The target is Jumonji domain containing 8, from Neognathae.

Target sequence: MEQLNGAVAFGIAGSGSGVPFHWHGPGYSEVIFGRKRWFLYPPDKTPHFHPNETTLAWLHHTYPALPLAERPLECTLRPGEVLYFPDRWWHATLNLDTSVFISTFLG

Starting nanobody (VHH), with residues numbered sequentially along the chain: QVQLVESGGGLVQAGDSLRLSCAASGRTSSIKFMGWFRQAPGKERERVASILISEDKIDYADSVKGRFTISRDNAKRTLYLQMNTLKPEDTAVYYCAALDSSKRLYWGQGTQVTVSS

All structures here are computed rather than measured, and every effect on binding is a judgement drawn from how a structure prediction model rates the interface.

## Variant 1: Phe33Met and Ile58Met

The binder's Phe33, in CDR1, and Ile58, in CDR2, both become methionine, trading a ring and a branched side chain for flexible ones. The starting design has no reliable placement on the target, so neither original residue has known contacts.

The pair is expected to hurt binding. The variant cannot be placed reliably either, which leaves no structural explanation, and the starting design remains the running best.

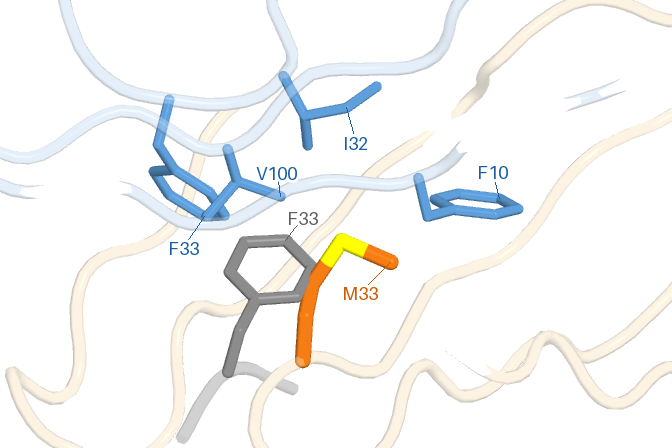
Phe33Met in the binder is shown near target Phe10, Ile32, Phe33 and Val100, with the old side chain in gray, the new one in orange and target residues in blue. Throughout, dashed lines are the polar contacts of just the one model drawn; only those that persist from model to model count as bonds in the text.

## Variant 2: Ser50Arg and Leu99Phe

Ser50Arg puts a long, positive side chain into the binder's CDR2, while Leu99Phe puts an aromatic ring into CDR3. What the serine and leucine touch in the starting design is unknown.

This variant is a poorer predicted binder than the running best. Both mutations add bulk, but with the binding mode still uncertain, the loss cannot be traced to crowding or to either position.

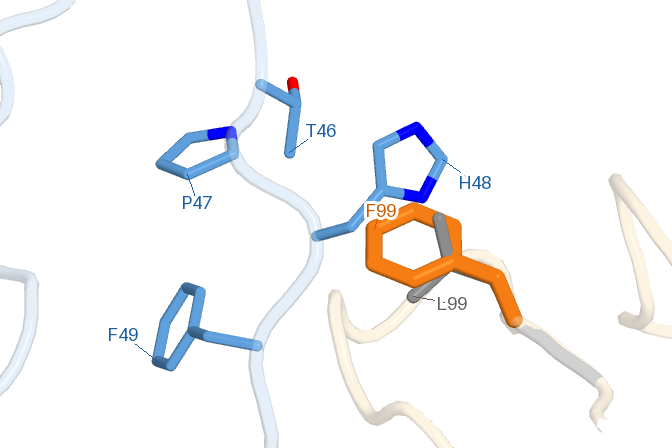
Leu99Phe is shown with target Thr46, Pro47, His48 and Phe49, with the old binder laid onto the new pose.

## Variant 3: Leu52Val and Leu99Gln

Two binder leucines, neither with an established target partner, are replaced. Leu52Val shortens a CDR2 side chain, and Leu99Gln gives CDR3 a polar amide.

Predicted binding falls below that of the starting design, and no dependable pose emerges. Together the mutations remove nonpolar surface, which might matter, but there are no contacts to test that idea against.

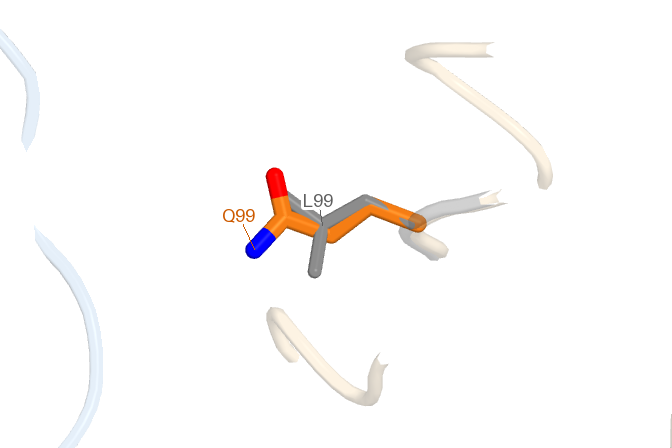
Leu99Gln is shown with the old binder laid onto the new pose, and no target residue lies close enough to be drawn.

## Variant 4: Ser50Lys

Ser50Lys alone replaces a small hydroxyl side chain in the binder's CDR2 with a long, positive one. The serine has no contacts that can be trusted.

The mutation is expected to hurt, and the binder's position stays unresolved. Arginine at this position also belongs to a poorer predicted binder, so a long cation may suit it badly, although only lysine is tested by itself.

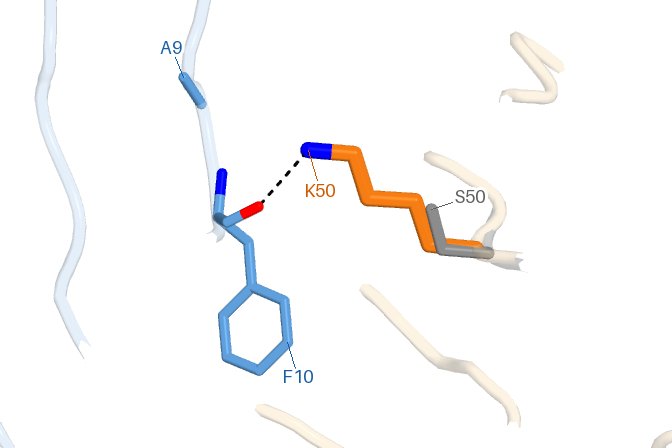
Ser50Lys is shown with target Ala9 and Phe10, with the old binder laid onto the new pose.

## Variant 5: Glu55Thr and Leu105Trp

Glu55Thr removes a negative charge from the binder's CDR2, and Leu105Trp places the largest aromatic side chain in CDR3. Neither original residue can be assigned a partner on the target.

The result is a poorer predicted binder than the running best. The model still finds no convincing way to dock it, and the lost charge and the added bulk cannot be judged separately.

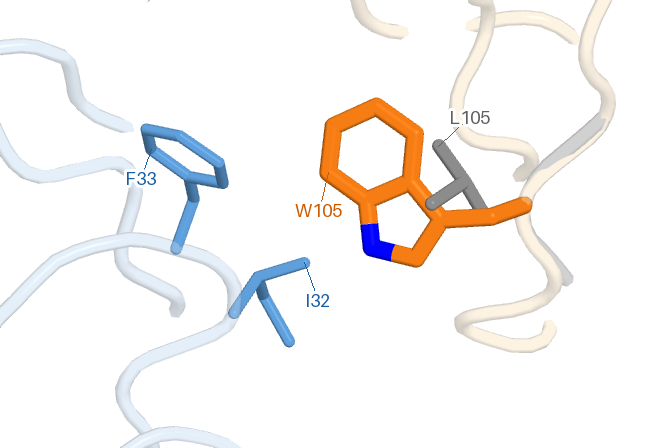
Leu105Trp is shown with target Ile32 and Phe33, with the old binder laid onto the new pose.

## Variant 6: Leu52Val and Leu105Trp

The shorter valine at binder position 52 is now combined with tryptophan at position 105. As before, the contacts of the two leucines are undefined.

This combination is also expected to hurt binding, and its placement is unreliable. Each mutation now appears in two unfavorable pairs, which casts doubt on both without isolating either.

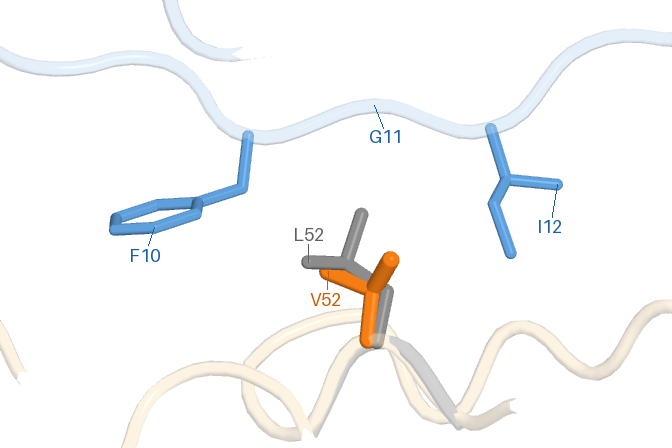
Leu52Val is shown with target Phe10, Gly11 and Ile12, with the old binder laid onto the new pose.

## Variant 7: Phe33Ile

Phe33Ile exchanges the flat ring in the binder's CDR1 for a smaller, branched side chain that is still hydrophobic. The ring has no defined target contacts in the running best.

On its own, this mutation makes a poorer predicted binder. There is no trustworthy pose to explain why. Taken with the methionine in variant 1, it suggests that position 33 needs the size or shape of phenylalanine as well as its hydrophobicity.

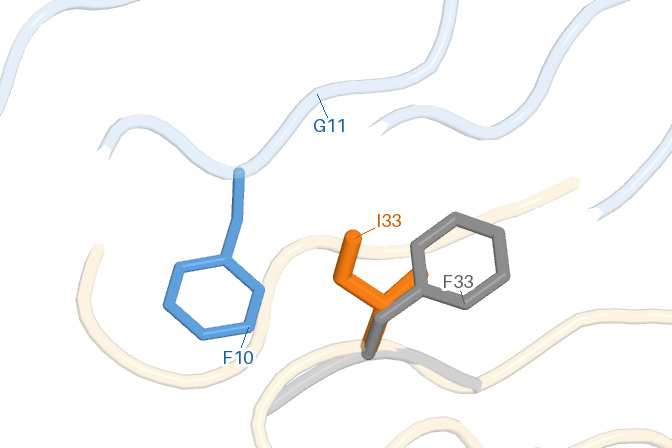
Phe33Ile is shown with target Phe10 and Gly11, with the old binder laid onto the new pose.

## Variant 8: Leu52Ile and Ile58Ala

Both mutations lie in the binder's CDR2, at residues whose partners are undetermined. Leu52Ile moves a branch closer to the backbone, and Ile58Ala cuts a side chain back to a methyl group.

The two together are expected to hurt. With no settled binding mode, the cause remains open, and the starting design is still the running best.

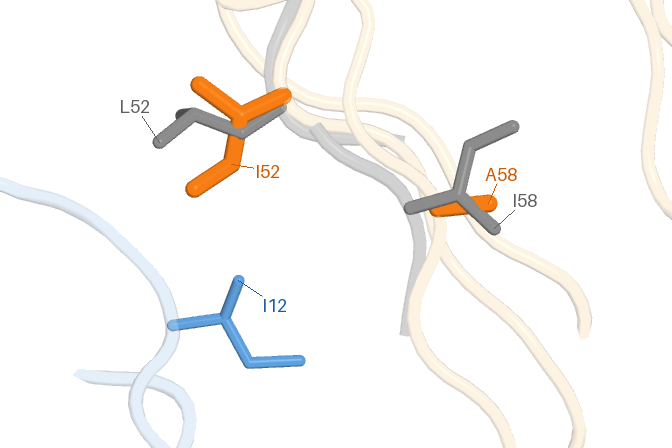
Leu52Ile and Ile58Ala are shown with target Ile12, with the old binder laid onto the new pose.

## Variant 9: Leu105Phe

Leu105Phe replaces a branched side chain in the binder's CDR3 with a single aromatic ring. The leucine has no identifiable contacts in the starting design.

The variant is a far better predicted binder and becomes the running best. The model now places the nanobody with confidence, with its Phe105 resting against target Phe10 and Ile32, two hydrophobic strand residues. Phenylalanine probably reaches this nonpolar patch better than leucine does. Tryptophan could be too large for it, though the accompanying mutations in variants 5 and 6 make that uncertain.

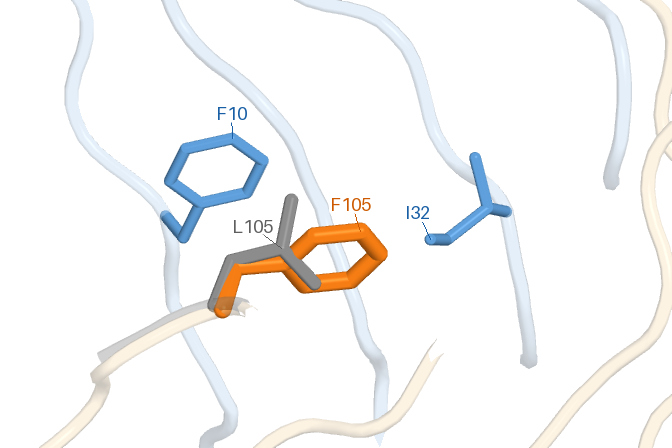
Leu105Phe is shown with target Phe10 and Ile32.

## Variant 10: Lys103Glu

Lys103Glu reverses a charge in the binder's CDR3. In the running best, the lysine only grazes target Phe10 and Ile12.

Predicted binding is essentially unchanged, so the mutation is not carried forward here. The glutamate lies against target Gly11 and forms a hydrogen bond to the backbone of Ile12. One possible reason this brings no clear gain is that a carboxylate must give up bound water to make such a bond, offsetting the benefit.

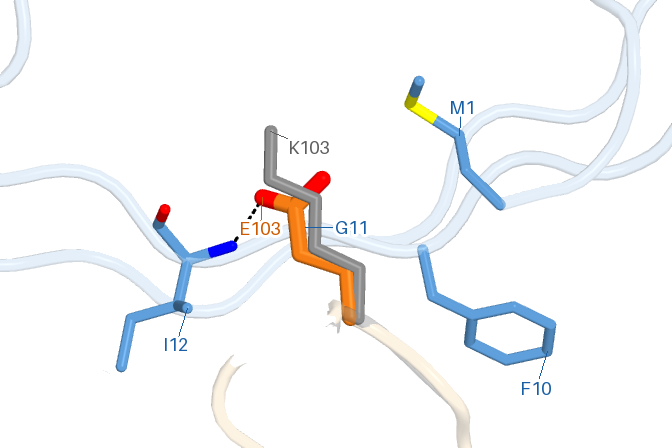
Lys103Glu is shown with target Met1, Phe10, Gly11 and Ile12.

## Variant 11: Asp59Leu and Leu99Trp

Asp59Leu makes a CDR2 position hydrophobic, and Leu99Trp enlarges a CDR3 side chain. In the running best, binder Asp59 sits against target Phe33, and binder Leu99 against target Ile12.

The pair is expected to hurt badly, and the model no longer settles on a pose. Tryptophan may not fit the space that leucine occupies beside Ile12, or the aspartate may be needed in CDR2 despite its nonpolar neighbor. Either change could be responsible.

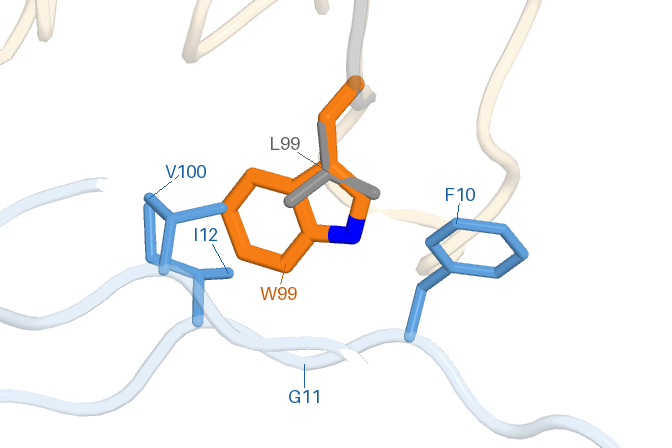
Leu99Trp is shown with target Phe10, Gly11, Ile12 and Val100, with the variant laid onto the earlier design's pose.

## Variant 12: Ser54Asp and Lys103Glu

Ser54Asp adds a negative charge to the binder's CDR2 and is paired with Lys103Glu in CDR3. The serine has no consistent contact with the target, while the lysine brushes target Phe10 and Ile12.

This variant is a better predicted binder, and both mutations join Phe105 in the running best. Glu103 again meets target Gly11 and hydrogen bonds to the Ile12 backbone, whereas Asp54 finds no lasting partner. Since Lys103Glu alone makes little difference, the gain appears to need Asp54, by itself or in combination. The contacts do not explain it, though an effect on loop shape or overall charge is possible.

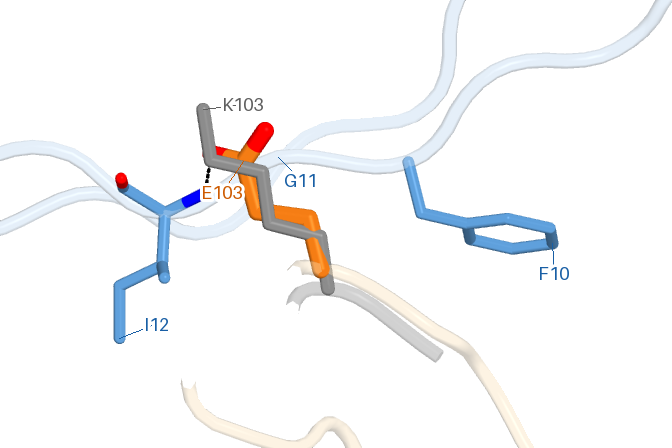
Lys103Glu is shown with target Phe10, Gly11 and Ile12.

## Variant 13: Arg104Gln and Phe105Met

Two neighbors in the binder's CDR3 change: Arg104Gln removes a positive charge, and Phe105Met swaps the ring for a flexible thioether. In the running best, the arginine makes no persistent target contact and the phenylalanine leans on target Phe10.

Together they are expected to help, and this variant takes over as the running best. Met105 keeps the contact with Phe10, while Gln104, like the arginine, has no regular partner. Position 105 therefore need not be aromatic. Methionine and phenylalanine can both extend farther than leucine, which may be what this site rewards, but the gain cannot be credited to either mutation alone.

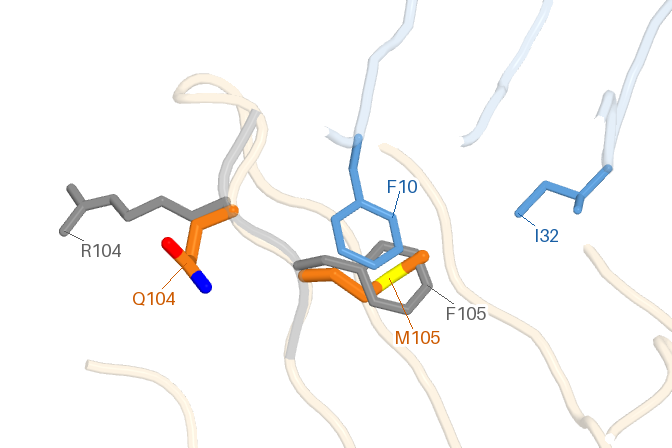
Phe105Met and Arg104Gln are shown with target Phe10 and Ile32.

## Variant 14: Phe33Asp and Ile58Tyr

Phe33Asp puts a small acid into CDR1, and Ile58Tyr puts a phenol ring into CDR2. In the running best, the binder's Phe33 nestles among target Ile32, Phe33 and Val100, while its Ile58 has only a glancing contact with target Phe33.

Predicted binding drops sharply, and the variant has no dependable placement. A likely cause is the exchange of a broad nonpolar ring for a charge beside three hydrophobic side chains. That fits the earlier results with isoleucine and methionine at position 33, although Tyr58 may also contribute.

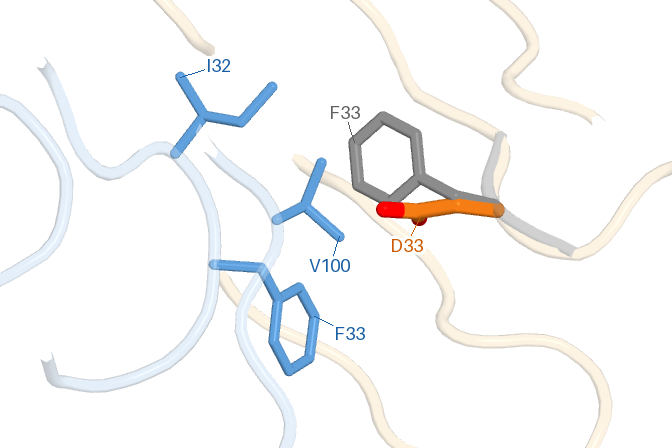
Phe33Asp in the binder is shown with target Ile32, Phe33 and Val100, with the variant laid onto the earlier design's pose.

## Variant 15: Ile51Lys and Leu52Lys

Adjacent hydrophobic residues in the binder's CDR2 both become lysine. Ile51 is at the fringe of target Phe33, and Leu52 presses against both that ring and target Thr98, a loop residue.

This is a much poorer predicted binder than the running best, and its docking becomes uncertain. Lys52 would bring a charge to a largely nonpolar contact. The isoleucine at the start of CDR2 usually points into a nanobody's core, so Lys51 could also disturb the loop's support.

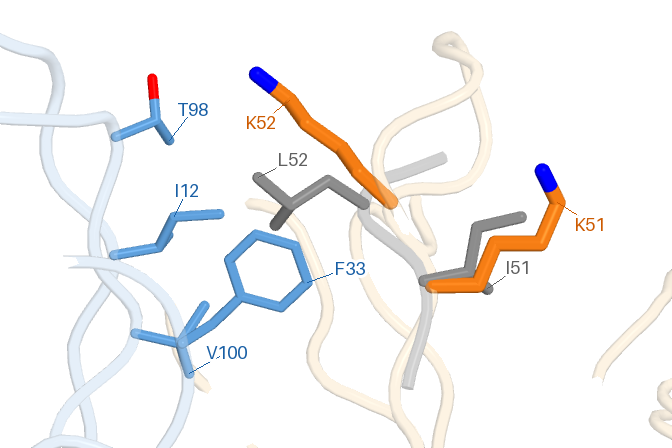
Leu52Lys and Ile51Lys are shown with target Ile12, Phe33, Thr98 and Val100, with the variant laid onto the earlier design's pose.

## Variant 16: Leu52Phe and Glu103Lys

Leu52Phe enlarges the binder residue that touches target Phe33 and Thr98. Glu103Lys restores the original lysine in place of the glutamate that contacts target Gly11 and bonds to the Ile12 backbone.

A large loss of binding is predicted, and the model can no longer position the nanobody with confidence. Lysine at 103 is compatible with a well-defined pose in variant 9, so suspicion falls more on crowding by Phe52. The surrounding sequence has since changed, however, and losing the hydrogen bond could matter here too.

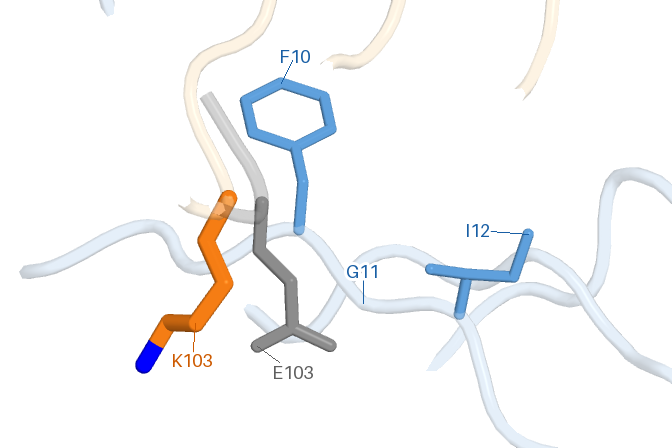
Glu103Lys is shown with target Phe10, Gly11 and Ile12, with the variant laid onto the earlier design's pose.

## Variant 17: Leu99Ile

Leu99Ile keeps the size and hydrophobicity of this CDR3 side chain but moves its branch point. In the running best, the binder's leucine rests on target Ile12.

Small as it is, the mutation is expected to hurt greatly and is not kept. Ile99 still touches Ile12, so the contacts do not account for the loss. Branching next to the backbone may alter the fit or the shape of CDR3. Phenylalanine, glutamine and tryptophan here also appear only in poorer predicted binders, each alongside another mutation, which is consistent with a need for leucine's particular shape.

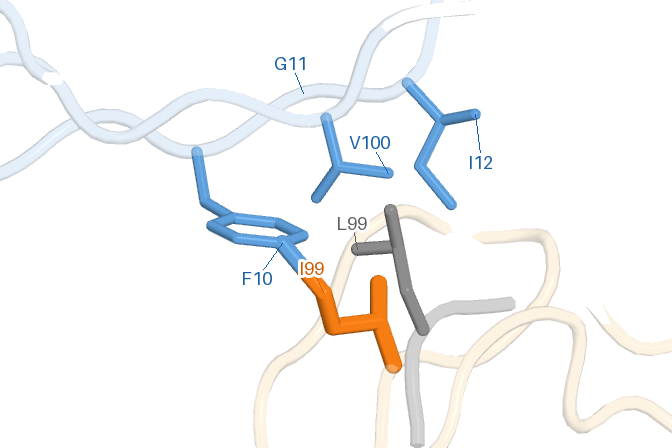
Leu99Ile is shown with target Phe10, Gly11, Ile12 and Val100.

## The final design

The best design overall is variant 13, which differs from the start by Ser54Asp, Lys103Glu, Arg104Gln and Leu105Met. It is a far better predicted binder than the starting nanobody, and its interface is modelled with confidence.

Final sequence: QVQLVESGGGLVQAGDSLRLSCAASGRTSSIKFMGWFRQAPGKERERVASILIDEDKIDYADSVKGRFTISRDNAKRTLYLQMNTLKPEDTAVYYCAALDSSEQMYWGQGTQVTVSS

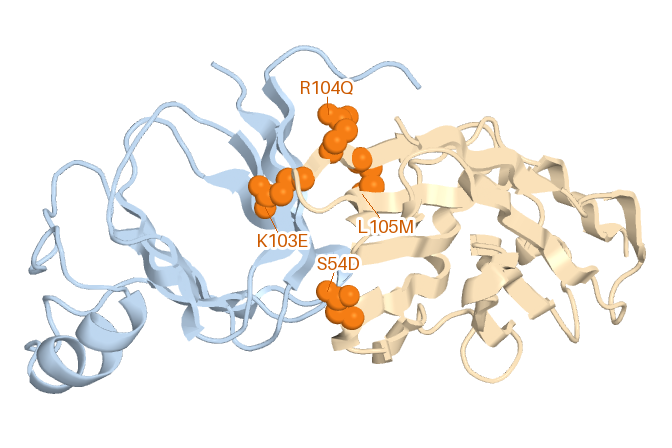
The whole final complex is shown with the target in pale blue, the binder in pale orange and the side chains that differ from the start as orange spheres.

## What this target wants from a binder

The predictions favor a binder that covers the hydrophobic strand residues Phe10, Ile12, Ile32, Phe33 and Val100 of the target with well-fitted nonpolar side chains. On the binder, that means phenylalanine at 33 against target Ile32, Phe33 and Val100, leucine at 99 against Ile12, and methionine or phenylalanine at 105 against Phe10. Leucine at 52, against target Phe33 and Thr98, also looks worth keeping, although its replacements are tested only in pairs.

Polar binder residues complete the modelled interface. Glu103 hydrogen bonds to the target's Ile12 backbone, with no clear benefit alone, and Glu55 to target Thr98. Lys57 and Asp59 flank target Phe33, and Asp59 also reaches Pro79. The framework takes part as well, with binder Phe37 on target Ile32 and Arg47 on Pro79, though neither is varied. Binder Asp54 and Gln104 come from favorable pairs but have no evident role in contact.

The predictions argue against isoleucine at binder positions 33 and 99 and lysine at 50, each tested alone. On the weaker evidence of paired mutations, they also disfavor charges at 33, 51 and 52, larger rings at 52 and 99, and tryptophan at 105. At the nonpolar contacts, they favor matching side-chain shape closely, since even an isomer of leucine can carry a large predicted cost.